# Tuning a nanobody against regulatory protein MunI

The target was the bacterial regulatory protein MunI: MIKKHANLIRLGNQIRDIRTSKGFSQEGLAAAATLGRTYMGRVERGEQNISIQNLIKIAFVLNVDVGDLIPPLSALENPIQ

The starting nanobody, numbered sequentially along its chain, was: QVQLVESGGGLVQAGGSLRLSCAASGSVSRIGFLGWYRQAPGKERELVAAIIIVIDATYYADSVKGRFTISRDNAKNTVYLQMNSLKPEDTAVYYCAAELSRRIYFYWGQGTQVTVSS

Structure prediction before any mutation:
């Protein structure tokens, strides 16, 4: 069980921004990435600590580098502690 | 650089068919995404269909599934959109779009008008 965390919200927002800029529906992205519809919704809302493998699937569908899906460090909170 | 030239638009009766073509030139070997977007007056541009080259997969908007088919001819560097069972709601300017692999940047054609009359 992964708690909702500010960094997960920021990651989910960045994924959503890129997805919508390219015109994919949330359901369509999930299907193309072989992810569950509910899972994709949780990822975009910051309610899921997405695995790196699932993030890579999303990157392949969206045709971006995995790093492009991750907010810059300046936009993230330090999670140490 | 990628240049995209669309053709095949026009006026068609509801229930009819059209095939759009998009000829790509320039740095075509680096293209990772090829798609068709459309924009009706006063509406946002929406993704209609795409080929996601790296994973050899296709994407279709729910509104066109079963009616539209995207395909490509690699020898001619051309992507096609076969549009069947056309509805007045499909009326829009259709744009071909391409994106180089691992880039967040779209290259666009000039667009071709599709008008579906009742």

Every structure and outcome described here was computed, and none was measured.

## Trial 1: A57L

A57, in the binder's CDR2 loop, had no consistent contact with the target. The A57L variant ranked higher than the starting design and became the incumbent, the design on which further mutations were made. L57 packed against target A32, suggesting that leucine spanned a gap too wide for alanine.

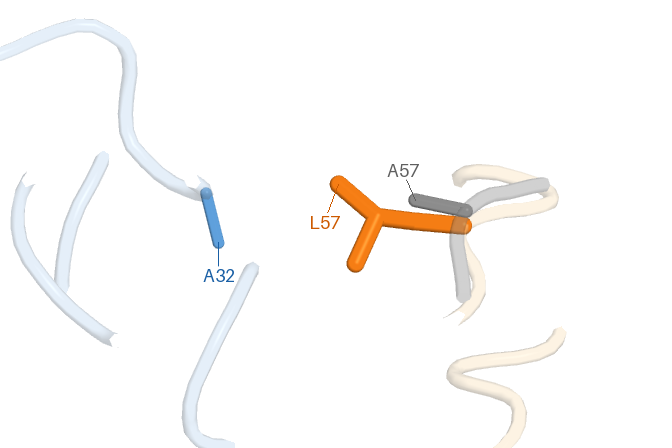
A57L beside target A32, with the old side chain in gray, the new one in orange and the target in blue. Only one of the repeated predictions is pictured each time, with dashes for its possible hydrogen bonds; the discussion ignores those that don't recur across predictions.

## Trial 2: Y59I

Y59I replaced a CDR2 tyrosine that lay against target F24 and G28 and hydrogen-bonded to the backbone of target S25. The calculation strongly disfavored it. The variant could not be placed reliably on the target, perhaps because isoleucine offers neither a flat ring nor a hydroxyl.

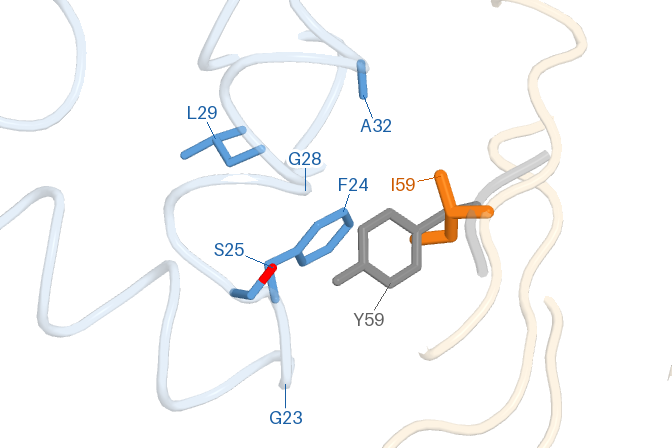
Y59I with target G23, F24, S25, G28, L29 and A32.

## Trial 3: V54W

V54 in CDR2 rested on target F60, and V54W greatly enlarged it. This variant was predicted to bind more weakly than the incumbent. W54 still touched target F60, hydrogen-bonded to its backbone and also reached target N63. These added contacts did not explain the decline.

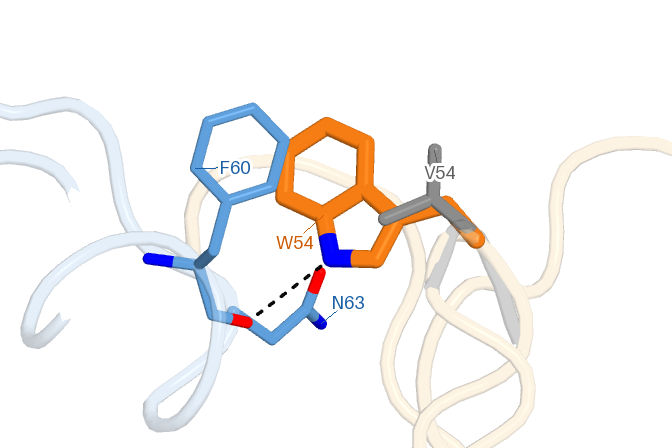
V54W near target F60 and N63.

## Trial 4: I55V

I55V shortened a CDR2 side chain that packed against target F60 and V61. It ranked lower, so isoleucine stayed. V55 reached only target F60, and binder R102 stopped packing against target D65. Isoleucine's extra carbon was probably needed to cover this hydrophobic patch.

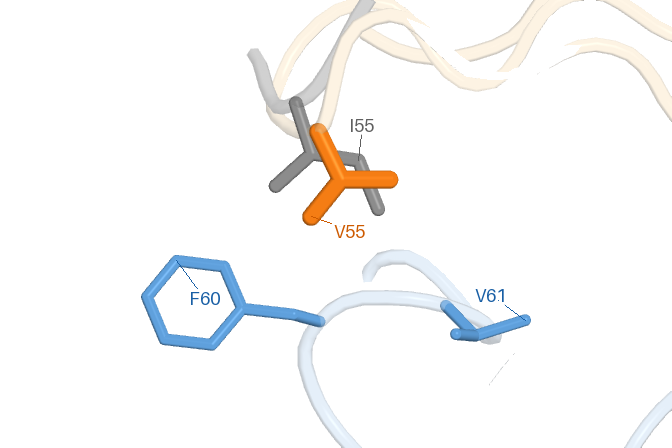
I55V beside target F60 and V61.

## Trial 5: S101V/R102G

S101V/R102G altered CDR3, where S101 grazed target N63, while R102 made a backbone hydrogen bond to that residue and leaned on target D65. The pair was predicted to be advantageous and was carried forward.

V101 and G102 touched the target only lightly, but binder I104 now packed against target V64 and D68, and framework residue Y37 against target K22. Glycine may have let the loop settle closer, although neither mutation was tested alone.

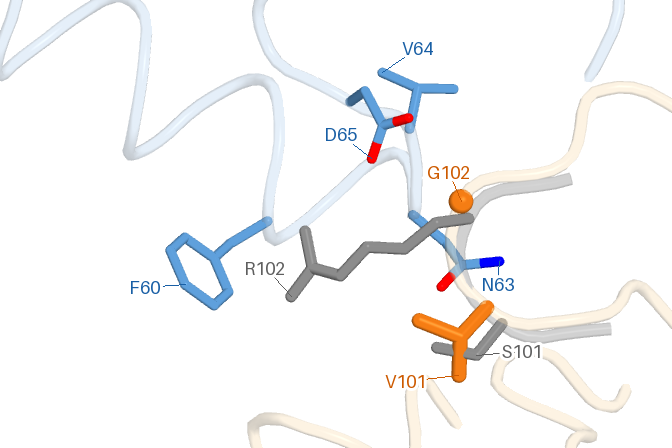
S101V/R102G with target F60, N63, V64 and D65.

## Trial 6: Y59F

Y59F removed only the hydroxyl from the CDR2 tyrosine, which sat against target F24 and G28 and hydrogen-bonded to target S25. Predicted binding was much weaker, and the incumbent stood. F59 preserved the ring packing but lost the hydrogen bonding, pointing to the hydroxyl as an important anchor.

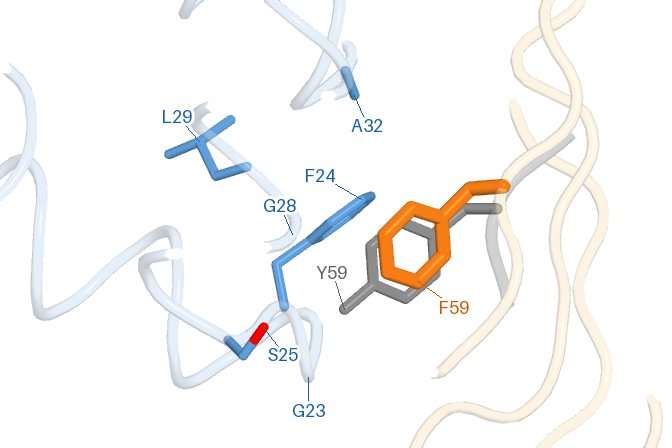
Y59F among target residues including F24, S25 and G28.

## Trial 7: G102N

G102 in CDR3 brushed target N63, V64, D65 and D68. Giving it a side chain through G102N ranked far lower, even though N102 packed against target D65 and hydrogen-bonded to it. The loop may have depended on glycine's small size or backbone freedom more than it gained from this contact.

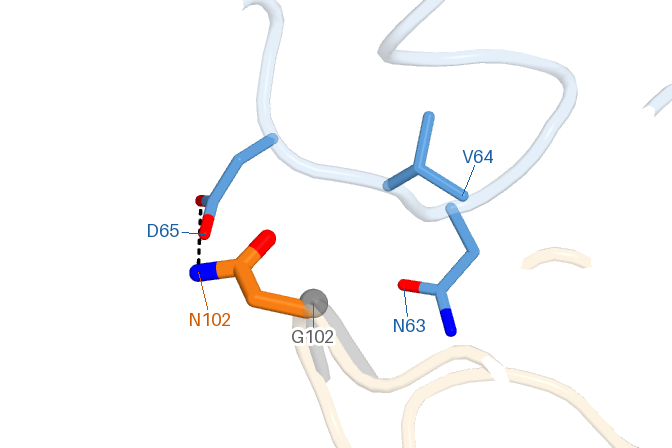
G102N near target N63, V64 and D65.

## Trial 8: I104E

I104E put an acidic side chain where CDR3 packed against target V64 and D68. It was predicted to be severely damaging, and no dependable model of the complex emerged. Glutamate would plausibly have sacrificed hydrophobic contact while bringing a negative charge close to that of target D68.

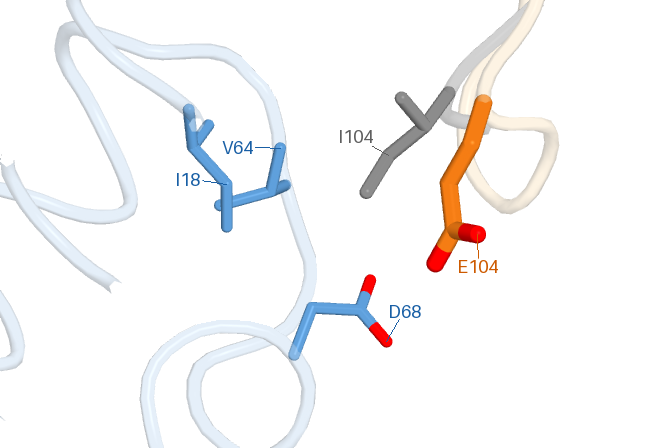
I104E laid onto the earlier design's pose, with target I18, V64 and D68.

## Trial 9: E99G/I104M

In CDR3, E99 formed a salt bridge with target K22 and a hydrogen bond to target N63, while I104 lay against target V64 and D68. The calculation favored E99G/I104M, which became the incumbent.

G99 gave up those polar interactions and only skimmed target N63. However, M104 extended its packing to target I18, and binder G102 gained a backbone hydrogen bond to target N63. Broader hydrophobic contact, a more adaptable loop, or both may have outweighed the lost salt bridge.

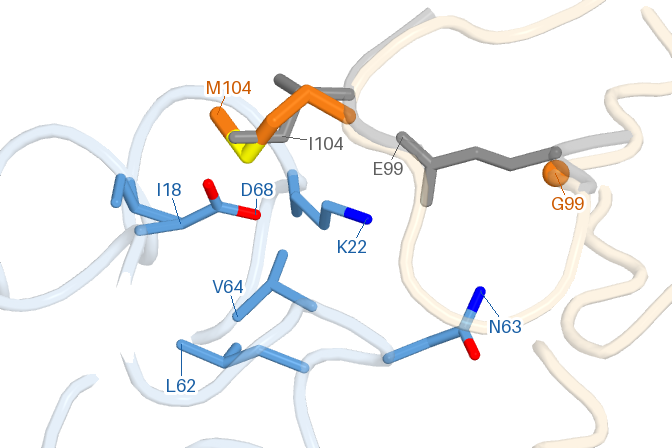
E99G/I104M with target I18, K22, L62, N63, V64 and D68.

## Trial 10: I52L/I55K

I52L/I55K changed CDR2, where I52 lightly touched target F24, F60 and V61, and I55 packed against target F60 and V61. The variant ranked far below the incumbent, and its binding geometry was uncertain. Placing a charged lysine on a hydrophobic patch was a likely cause, though I52L could have contributed.

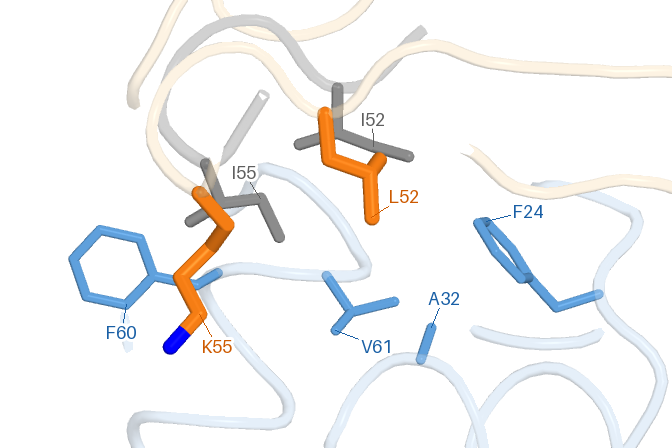
I52L/I55K near target F24, A32, F60 and V61.

## Trial 11: V28T

V28T introduced a hydroxyl at a CDR1 position with no lasting target contact. It was predicted to be tolerated, ranking about level with the incumbent, which was retained. T28 likewise made no stable contact, presumably explaining why its polarity mattered little.

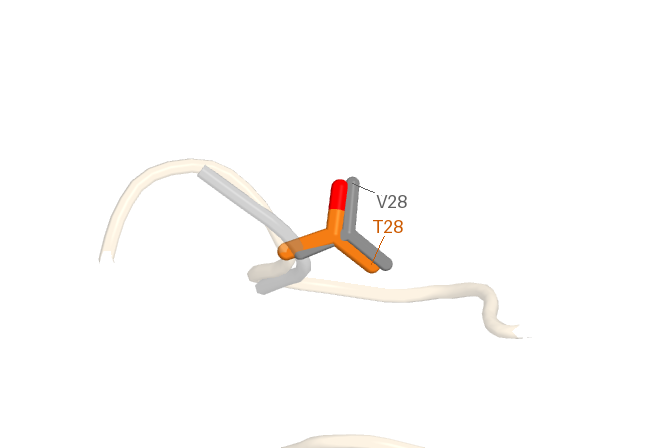
V28T, with no target residue close enough to draw.

## Trial 12: I52L/Y59H

In CDR2, I52 made only glancing contacts, whereas Y59 engaged target F24, S25 and G28. I52L/Y59H was predicted to bind much more weakly.

L52 packed against target V61, and H59 against target F24 and G28, but hydrogen bonding to target S25 disappeared, as did the bond from binder G102 to target N63. The resemblance to Y59F suggested that losing the tyrosine hydroxyl was again costly, although the mutations were not separated.

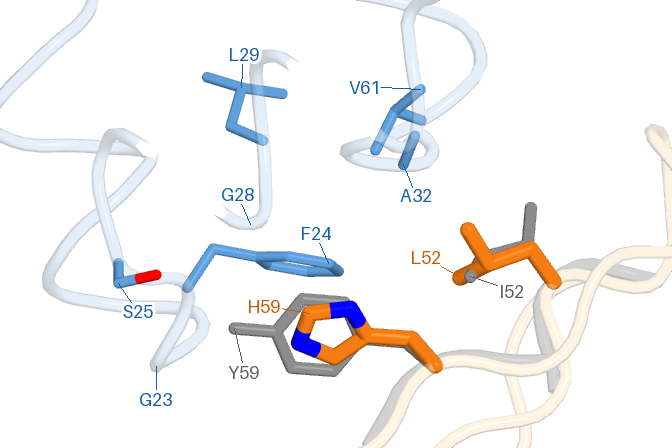
I52L/Y59H with target residues including F24, S25, G28 and V61.

## Trial 13: G32D/G102M/F106W

G32 in CDR1 grazed target N63. In CDR3, G102 hydrogen-bonded to the same residue through its backbone, and F106 rested on target K22. G32D/G102M/F106W was heavily disfavored by the calculation and gave no trustworthy bound structure. Losing glycine at 102 may have hurt, as it did in G102N, but any of these larger side chains could have caused crowding.

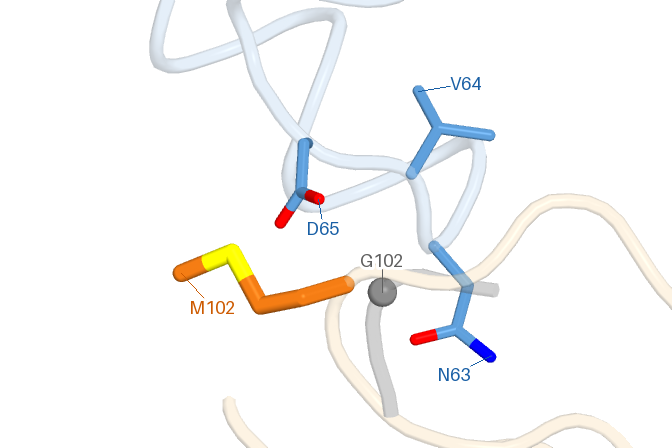
G102M beside target N63, V64 and D65.

## Trial 14: I55R/V101P

I55R/V101P replaced the CDR2 isoleucine covering target F60 and V61 and a CDR3 valine that scarcely reached target N63. The pair was predicted to be highly damaging, and its contacts could not be assigned with confidence. Arginine may have suited the hydrophobic patch poorly, or proline may have distorted CDR3.

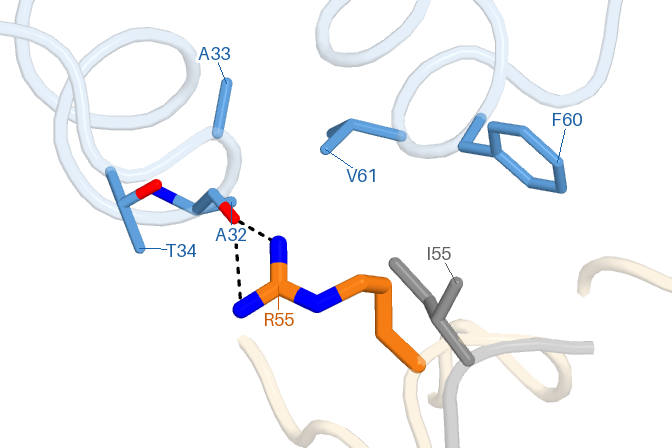
I55R with target A32, A33, T34, F60 and V61.

## Trial 15: G32F/F106W

G32F/F106W added bulk where CDR1 brushed target N63 and where CDR3 lay against target K22. It ranked much lower, leaving the incumbent in place. No convincing bound arrangement was found. There may have been little room for a side chain at binder position 32, but its effect could not be distinguished from that of W106.

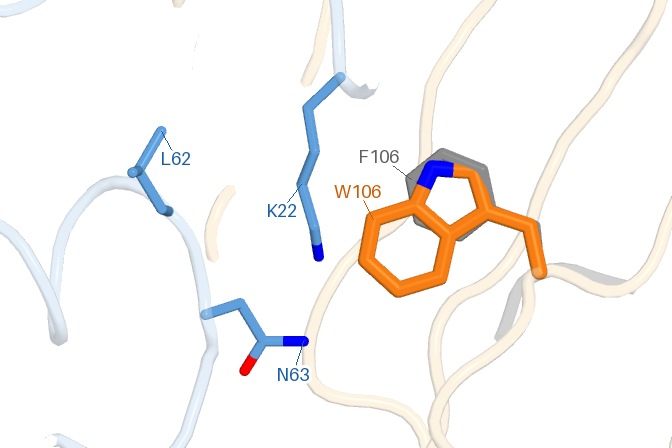
F106W laid onto the earlier design's pose, with target K22, L62 and N63.

## Trial 16: L100F/R103S/M104L

Within CDR3, L100 made a backbone hydrogen bond to target N63, R103 skimmed target K22 and N63, and M104 packed against target I18, V64 and D68. L100F/R103S/M104L was predicted to bind more tightly and became the incumbent.

F100 and L104 preserved their predecessors' contacts, while S103 added a backbone hydrogen bond to target K22. A better-seated loop was a plausible reason, though no single mutation could be credited.

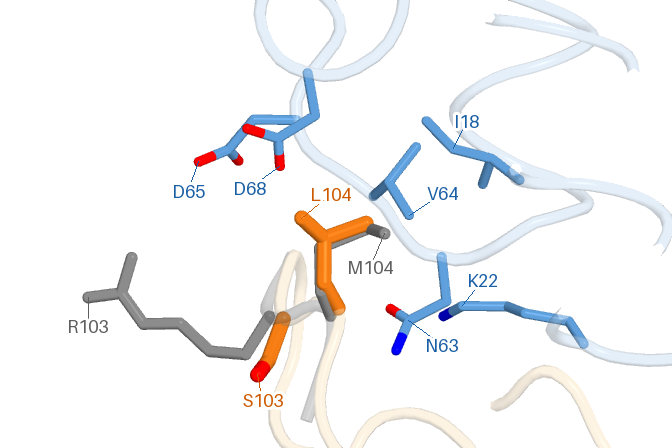
R103S/M104L with target I18, K22, N63, V64, D65 and D68.

## Trial 17: Y59L

Y59L substituted an aliphatic side chain for the CDR2 tyrosine, which still contacted target F24, G28 and the S25 backbone. The variant ranked far lower. L59 kept only the contact with target F24, and a backbone-to-backbone hydrogen bond between binder G102 and target N63 apparently could not compensate for the missing ring and hydroxyl.

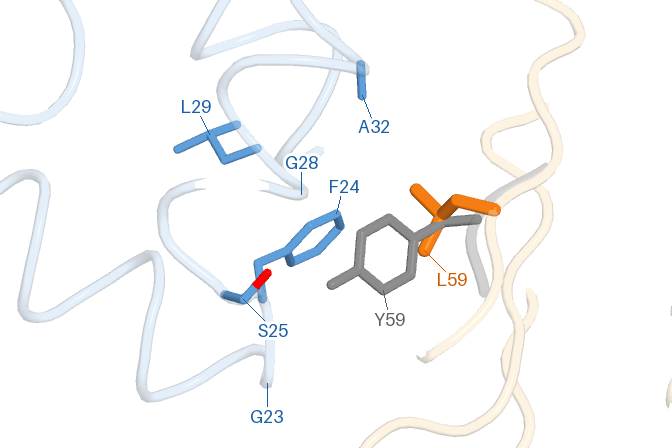
Y59L among target residues including F24, S25 and G28.

## Trial 18: L57Y/F106W

L57Y/F106W enlarged the CDR2 residue touching target A32 and the CDR3 residue touching target K22. The calculation disfavored the pair, and it was not kept.

Both new rings retained those partners. Binder I52 gained packing against target F24 and V61, and the hydrogen bond from binder G102 shifted to the backbone of target N63. These contacts offered no clear reason for the decline.

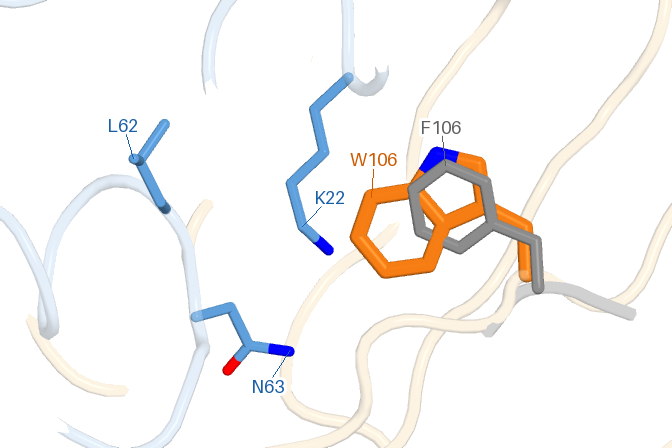
F106W near target K22, L62 and N63.

## The final design

The best design came from trial 16 and ranked far higher than the start, with a confidently predicted interface. It carried A57L/E99G/L100F/S101V/R102G/R103S/I104L.

Its sequence was: QVQLVESGGGLVQAGGSLRLSCAASGSVSRIGFLGWYRQAPGKERELVAAIIIVIDLTYYADSVKGRFTISRDNAKNTVYLQMNSLKPEDTAVYYCAAGFVGSLYFYWGQGTQVTVSS

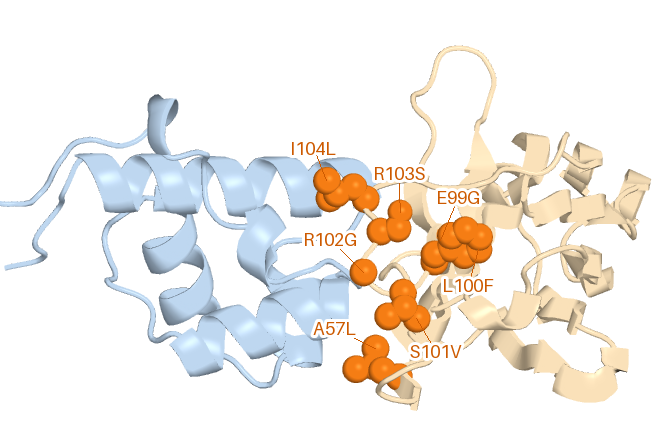
The whole final complex, with the target in pale blue, the binder in pale orange and side chains that differ from the start as orange spheres.

## What this target wants from a binder

In CDR2, the predictions most clearly favored tyrosine at 59, with its ring against target F24 and G28 and its hydroxyl available to target S25. Isoleucine, phenylalanine and leucine all ranked far lower, as did histidine combined with I52L. Nearby, moderately sized aliphatic residues were preferred: V54 on target F60, I55 across target F60 and V61, and L57 on target A32.

In CDR3, the predictions favored glycine at 102, backbone hydrogen bonds from positions 100 and 102 to target N63 and from 103 to target K22, and a hydrophobic residue at 104, such as leucine or methionine, against target I18, V64 and D68. The starting salt bridges appeared dispensable. Binder F33, Y37 and L47 completed the modelled interface around target K22, G23, F24 and N63, but were never varied.

The calculations argued against charge at binder position 104 and probably at 55, against shortening I55, and against tryptophan at 54. Variants that replaced binder G32 or enlarged F106, which rested on target K22, also ranked lower, although those mutations were only tried in combination. Extra bulk and extra contacts did not by themselves improve predicted binding.